Mutating a nanobody against a PadR domain

Our target is the transcription regulator PadR N-terminal domain-containing protein from Pseudomonadota.

Target sequence: MRPRESNRQGRHLASFALLLCAEAPAHGLALHRSINELLPEGLTVDAGNLYRLLREMEARGTLRSEWSTVGSGAARRVYQITPAGLDELAEWREDIARRRQAFDLFIQRYDALPVRNTRTLKESAR

Starting nanobody, numbered sequentially along the chain: QVQLQESGGGLVQPGGSLRLSCAASGTTSAGLFAGWYRQAPGKERELVASIYVLGRTEYAESVEGRFTISRDNVKNTLYLQMNSLKPEDTAMYYCRDFIYDSWGQGTQVTVSS

Predicted complex (target, then binder):
């Protein structure tokens, strides 16, 4: 099974949602907060888009959910990873590992160029 | 496809100790998010202890401080160390894999004078 759409936020959003749900069952608000804490500074995920993705993942069978009530509080939908979700997460891990290796190679080859560091590039003025 | 097999139950005197084992097989991810339940005669099955994928543990109030859940990822085995056993701990003990929703067949623990 190939990873979801490359180069789009939705692709990486699904992988992080799977990872967090594998660590522990969680409701959508907690997932939204946790995912935003993992993103680079200046990037956030729209809550509506996350909730839509979670429902799609449940429909595909990579997550399942149950309603949970705690005391007198409002019921919350709690998501948990499924066996199919674990398989997809393992595929994501391998895809991410290959991407990281490619990025490391890119940086290594850039550093071997006879160009100066970014300070020198800025000083050159366009 | 996940199979769970408990062992280690038996008869023990009050104040004694037992260590239960739950061998998981069928997949390399078996037993990652799992727990122990117990059921006394005429009672509903109750969760006693659970262990999460990253190792966090939770316990029923009735056993906290006396029971310890642990996991050996090399052996794919879940453990329940039960100390300071009481007659009310007498029950059939089951392990459960929460991801695969699989149960073992159970092992009997009897605490009597």
């Amino acid at each position: 099974m190939r990873p979801r759409e490359s180069n789009r936020q939705g692709r990486h959003l699904a992988s992080f949602a799977l990872l967090l749900c594998a660590e522990a069952p969680a409701h959508g608000l907690a997932l939204h907060r946790s995912i935003n804490e993992l993103l680079p500074e200046g990037l956030t995920v729209d809550a509506g888009n996350l909730y839509r993705l979670l429902r799609e993942m449940e429909a595909r069978g990579t997550l399942r959910s149950e309603w949970s009530t705690v005391g007198s509080g409002a019921a919350r939908r709690v998501y948990q990873i499924t066996p199919a979700g674990l398989d997809e997460l393992a595929e994501w891990r391998e895809d991410i590992a290959r991407r990281r290796q490619a990025f490391d190679l890119f940086i290594q080859r850039y550093d071997a160029l006879p160009v100066r560091n970014t300070r020198t590039l800025k000083e050159s003025a366009r | 496809q996940v199979q769970l097999q408990e062992s280690g139950g038996g008869l023990v005197q009050p104040g004694g100790s037992l260590r239960l084992s739950c061998a998981a097989s069928g997949t390399t991810s078996a037993g990652l998010f799992a727990g122990w339940y117990r059921q006394a005669p005429g009672k509903e099955r109750e969760l006693v202890a659970s262990i999460y994928v990253l190792g966090r543990t939770e316990y029923a109030e009735s056993v906290e401080g006396r029971f310890t859940i642990s996991r050996d990822n090399v052996k794919n085995t879940l453990y329940l160390q039960m100390n300071s056993l009481k007659p009310e701990d007498t029950a059939m003990y089951y392990c459960r894999d929460f991801i695969y929703d699989s149960w073992g067949q159970g092992t009997q623990v009897t605490v009597s004078s």

Every structure here is a computer model, and every effect on binding is predicted from those models rather than measured.

We begin with F98L, in the nanobody's CDR3, and predicted affinity decreases sharply. In the parent, our best design so far, the backbone of F98 hydrogen-bonds to R64 and Q80 on the target's strands. The mutant cannot be placed reliably. Leucine has the same backbone groups, so those bonds alone don't explain the drop.

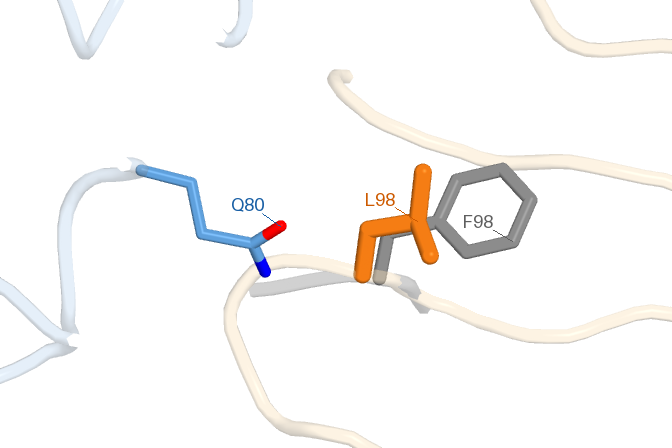
F98L beside target Q80, with the old side chain in gray, the new one in orange and the target in blue. Each close-up shows one of several predicted models, with close polar atoms joined by dashes; the text follows the consensus of the predictions, so the two can differ.

Next we pair F98L with D101E, also in CDR3. This is predicted to impair binding. The parent's D101 has no stable partner on the target, and the mutant's position is uncertain. Still, the loss is smaller than with F98L alone, which suggests that the longer acidic side chain offers some compensation.

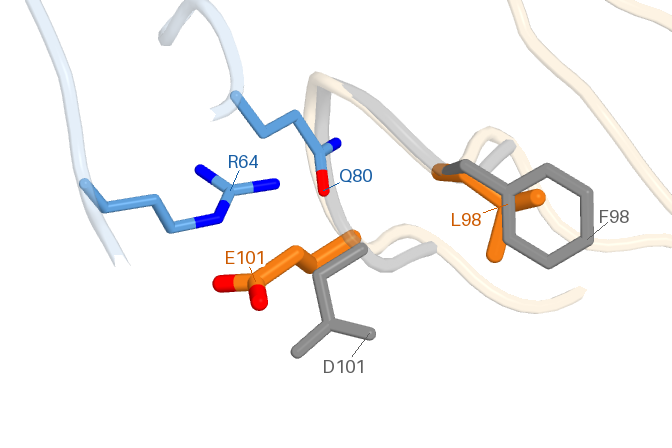
F98L and D101E with target R64 and Q80.

Now take F33T in CDR1, together with F98I and Y100N. The predicted effect is strongly negative. In the parent, F33 rests against target P25 and Y100 against target P83, and aromatic rings are good partners for proline. Removing those rings could cost contact surface, but with position 98 changing too and no dependable model, we can't single out a cause.

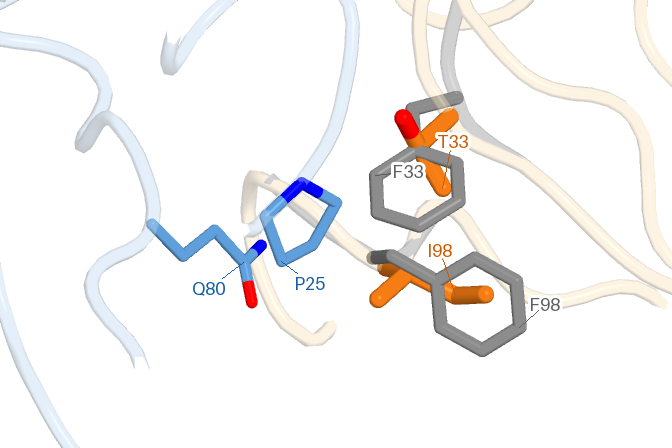
F98I and F33T overlaid on the parent's pose, with target P25 and Q80.

With L54Y in CDR2 and I99S in CDR3, predicted affinity falls steeply. The parent's L54 touches target E23. Its I99 makes a backbone hydrogen bond to target R64 and nestles among I81, T82, P83 and L86. The mutant finds no clear binding position. A small, polar serine probably covers that largely hydrophobic patch poorly, though the tyrosine may contribute.

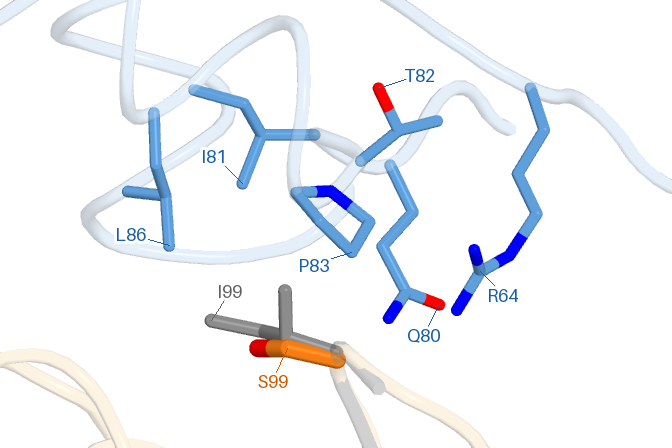
I99S overlaid on the parent's pose, with target R64, Q80, I81, T82, P83 and L86.

Y100R, on its own, is predicted to impair binding severely. We have exchanged the flat ring lying against P83, in a target helix, for a flexible, positively charged chain. The resulting arrangement is uncertain, but a reasonable inference is that this nonpolar spot suits tyrosine much better.

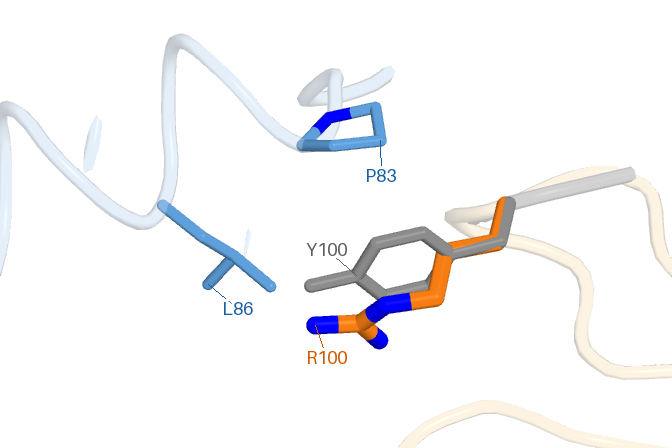
Y100R with target P83 and L86.

Combine L54I, F98L and Y100R, and the predicted effect is again strongly negative. These positions meet target E23, the R64 and Q80 pair, and P83, respectively, in the parent. The mutant has no trustworthy placement. Since F98L and Y100R each do badly alone, we learn little about isoleucine at 54.

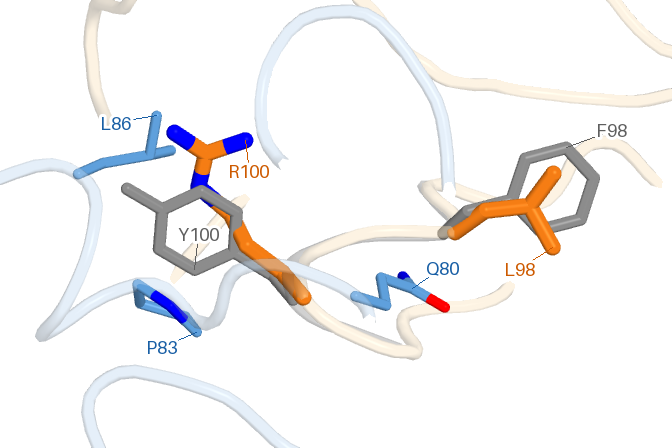
F98L and Y100R with target Q80, P83 and L86.

The next mutant carries R56K, I99P and Y100R, and predicted affinity decreases greatly. The parent's R56, in CDR2, only grazes target A24. Proline at 99 removes the backbone NH and restricts the loop, which could disturb the bond to target R64. That remains conjecture, because the model is unresolved and Y100R could account for the loss by itself.

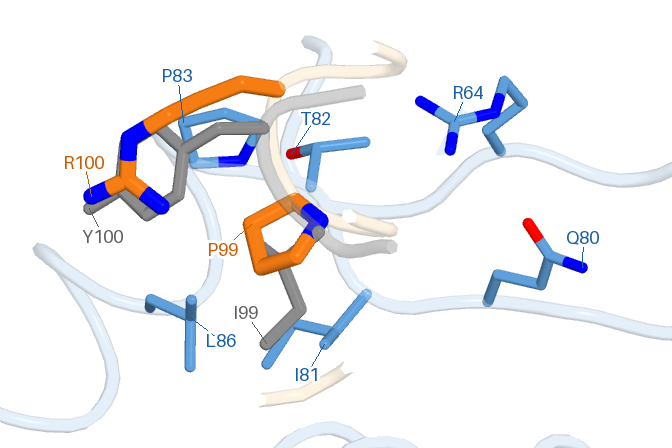
I99P and Y100R with target R64, Q80, I81, T82, P83 and L86.

For S29A, F33G and Y100F, the prediction is a large loss of affinity. In the parent's CDR1, S29 just brushes target L86. Glycine at 33 removes the whole side chain that meets target P25, while phenylalanine at 100 keeps the ring and drops only the hydroxyl. Without a settled pose or separate mutants, we can't say whether that hydroxyl matters.

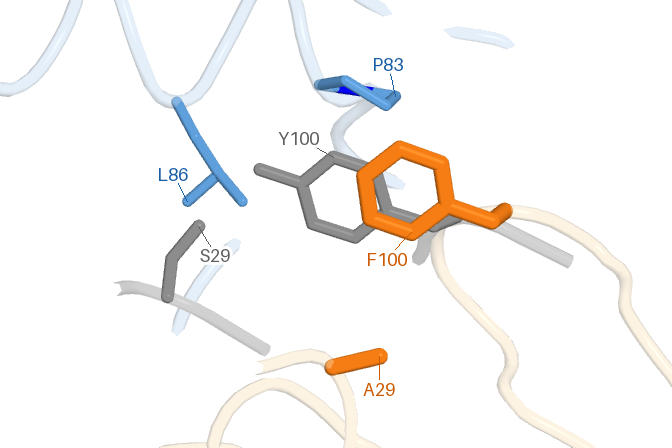
Y100F and S29A with target P83 and L86.

L54F, F98Y and I99L together have a strongly negative predicted effect. These look like mild substitutions, yet no convincing complex emerges. Leucine branches differently from isoleucine and may fit the target's patch from I81 to L86 less well, though either of the other mutations could be responsible.

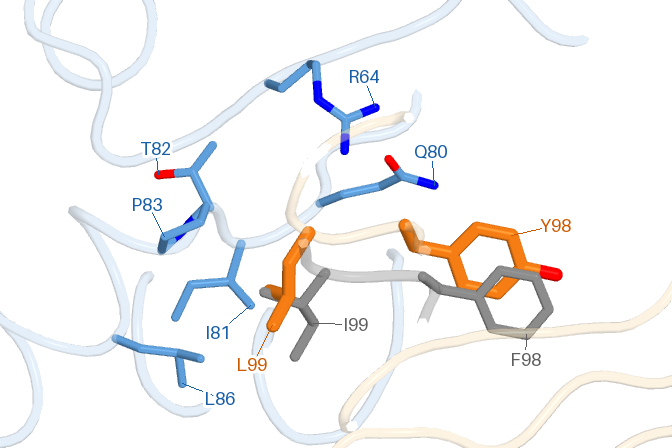
I99L and F98Y with target R64, Q80, I81, T82, P83 and L86.

Now we try S29N with F98M, and predicted affinity increases. Where serine only skimmed target L86, the larger N29 sits against it. M98 keeps the backbone hydrogen bonds to target R64 and Q80, so these don't need an aromatic side chain. The fuller contact at 29 may help, but the two mutations share the credit. This mutant becomes the parent.

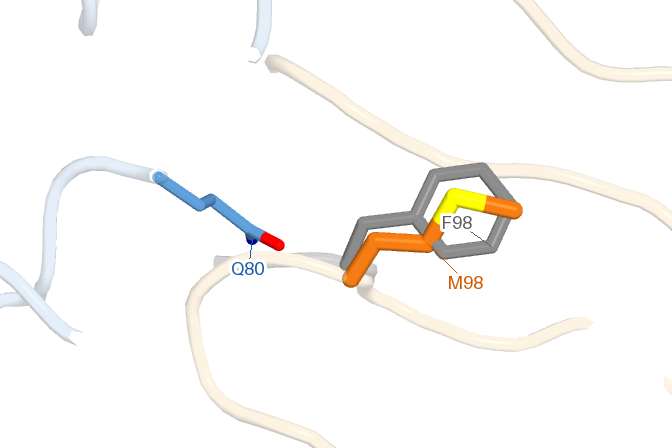
F98M with target Q80.

From there, N29S, L54F and M98L are predicted to impair binding greatly. We have undone the asparagine that reaches target L86, put a ring at the position facing E23, and changed the residue bonded to R64 and Q80. The mutant cannot be positioned with confidence, so any of these could matter.

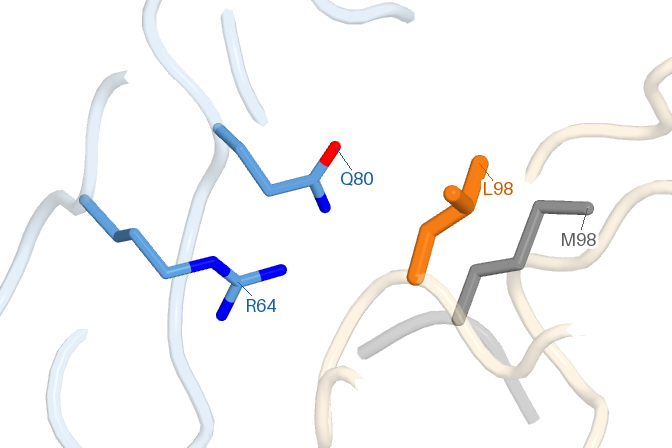
M98L with target R64 and Q80.

M98L with I99E sends predicted affinity far below the parent's. In this parent, I99 lies against target T82, P83 and L86. The mutant's pose is unclear, but glutamate would bring a charge onto a mostly nonpolar surface, where shedding its water is costly. The leucine may add to the loss.

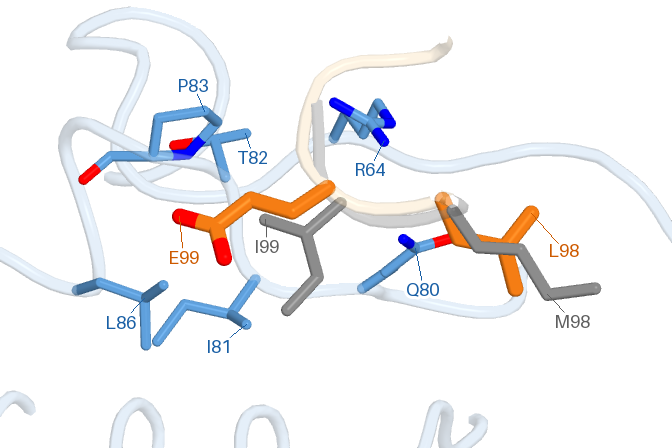
I99E and M98L overlaid on the parent's pose, with target R64, Q80, I81, T82, P83 and L86.

What about Y100L alone? The predicted effect is strongly negative. Leucine is hydrophobic, yet the model gives no reliable replacement for tyrosine's contact with target P83. Taken with Y100R, this suggests that the position needs something more specific, perhaps tyrosine's broad, flat shape.

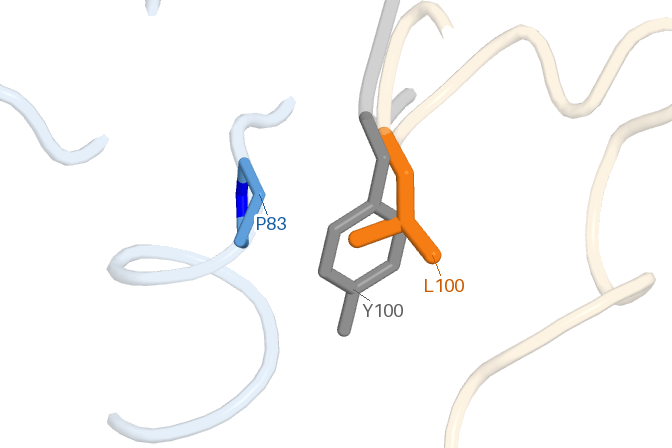
Y100L with target P83.

Next come Y52M and I99V, and predicted affinity drops sharply. The parent's Y52, in CDR2, covers A24 and P25 in a target loop. Methionine gives up that ring, and valine shortens residue 99 by one carbon. Both could loosen the fit, although the uncertain model leaves their shares unknown.

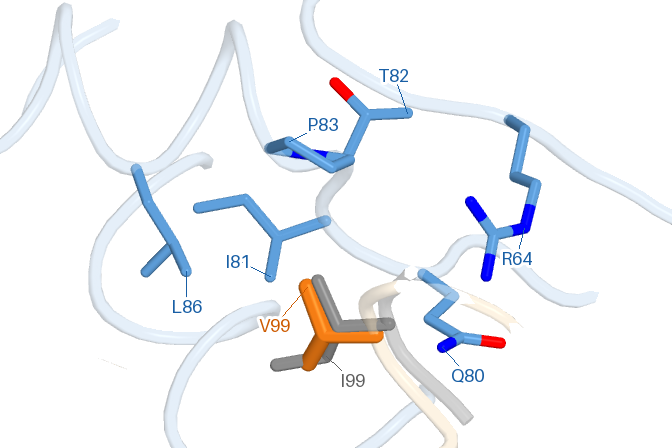
I99V with target R64, Q80, I81, T82, P83 and L86.

The pair F33Y and V53L is predicted to weaken binding greatly. In this parent, F33 contacts target P25 and Q80, and V53 in CDR2 contacts target A22. Both side chains grow, and no well-defined complex results. Crowding is one possible reason, but we can't see it directly.

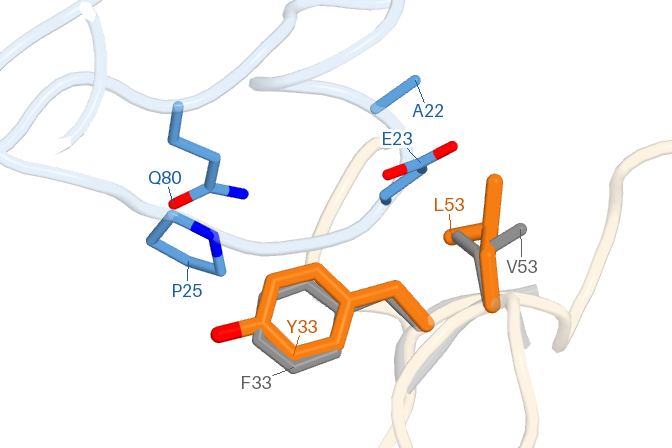
F33Y and V53L with target A22, E23, P25 and Q80.

Now D101E by itself is predicted to improve binding. Aspartate made no consistent contact, whereas glutamate lies alongside target R64 and forms a salt bridge with it. The charge is the same, so the likely advantage is reach, from one extra methylene group. That also fits the milder loss when it accompanied F98L. We carry E101 into the new parent.

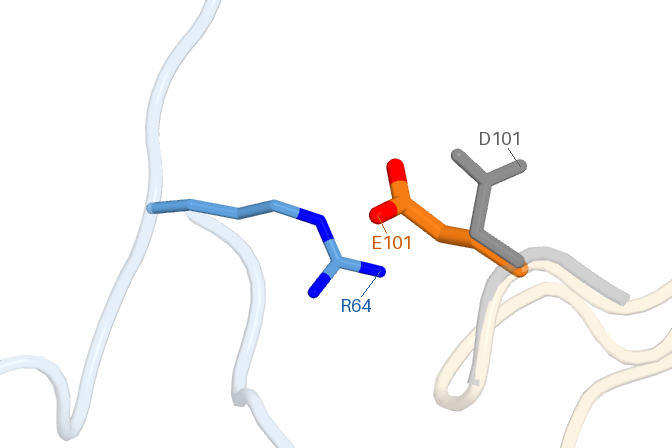
D101E with target R64.

We then introduce F33Q, L54G and M98L, and the predicted effect is positive. F33 leaned on target P25 and Q80; Q33 instead hydrogen-bonds to the backbone of target C21 and A22, and to Q80. G54 gives up the leucine's contact with target E23, but its neighbor V53 now touches E23 and bonds to it backbone to backbone. L98 retains the backbone bonds to target R64 and Q80, and Y100 gains contact with target L86.

Perhaps glutamine's amide satisfies polar groups that a phenyl ring cannot, while glycine lets CDR2 settle closer. We can't separate the contributions. Notice that leucine at 98, so costly in the starting design, is accommodated here, so its effect appears to depend on its surroundings. All three mutations pass into the parent.

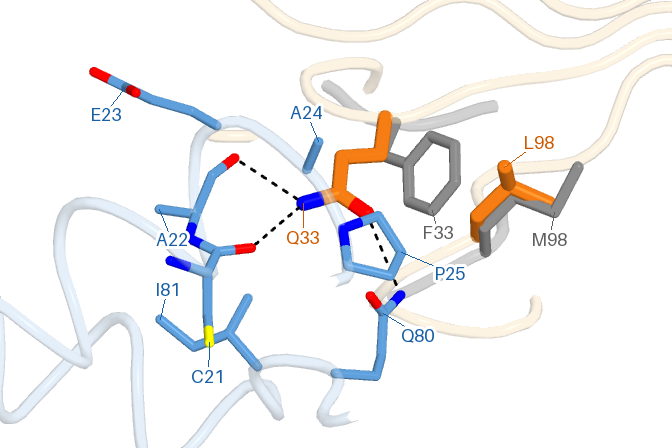
F33Q and M98L with target C21, A22, E23, A24, P25, Q80 and I81.

With Q33Y, predicted affinity decreases sharply. Tyrosine rests against target P25 and Q80, much as phenylalanine did, and the glutamine's hydrogen bonds disappear. V53 trades its contact and backbone bond with target E23 for contact with A22, and I99 loses touch with target I81. Because only one residue changes, this is good evidence that glutamine suits the site better than tyrosine, and it probably helps seat the neighboring loops too.

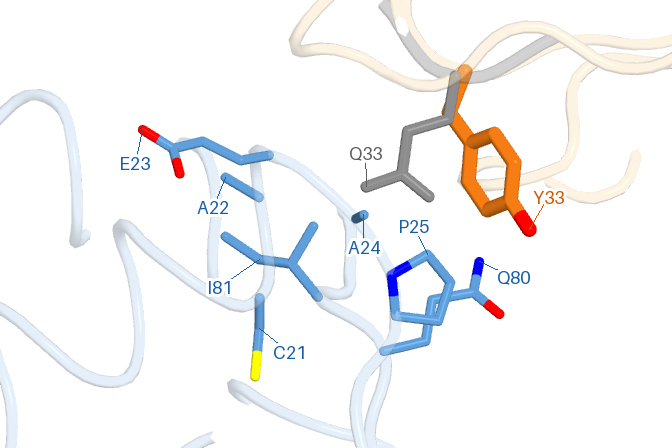
Q33Y with target C21, A22, E23, A24, P25, Q80 and I81.

So the best design is the parent we already have, carrying S29N, F33Q, L54G, F98L and D101E relative to the start. It is predicted to bind far better than the starting nanobody, with moderate confidence in the modelled interface.

Final nanobody: QVQLQESGGGLVQPGGSLRLSCAASGTTNAGLQAGWYRQAPGKERELVASIYVGGRTEYAESVEGRFTISRDNVKNTLYLQMNSLKPEDTAMYYCRDLIYESWGQGTQVTVSS

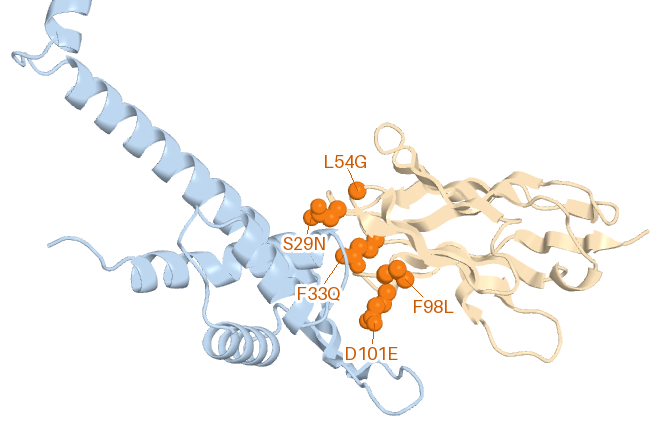
The final complex, with the target in pale blue, the nanobody in pale orange and the side chains that differ from the start as orange spheres.

What, then, does this target want from a binder? Around target C21 to P25, the predictions favor a mix of hydrogen bonding and nonpolar contact. Binder position 33 does best with glutamine, whose amide reaches the backbone of C21 and A22 as well as Q80. Around it, L32 meets target A22, Y52 covers A24 and P25, and V53 bonds to the backbone of E23. Glycine at 54 is compatible with this arrangement, though it was never tested alone.

Along the target's strands, the predictions favor backbone hydrogen bonds from binder positions 98 and 99, and a glutamate at 101, long enough to pair with R64. The side chain at 98 depends on context, with methionine and leucine each appearing in an improved design. Over target I81 to L86, they favor isoleucine at 99 and tyrosine at 100, with N29 adding contact to L86.

The choices to avoid, on these predictions, are tyrosine at 33, arginine or leucine at 100, and the shorter aspartate at 101. Replacing I99 also looks risky, since every mutant that did so fared much worse, though each carried other mutations as well.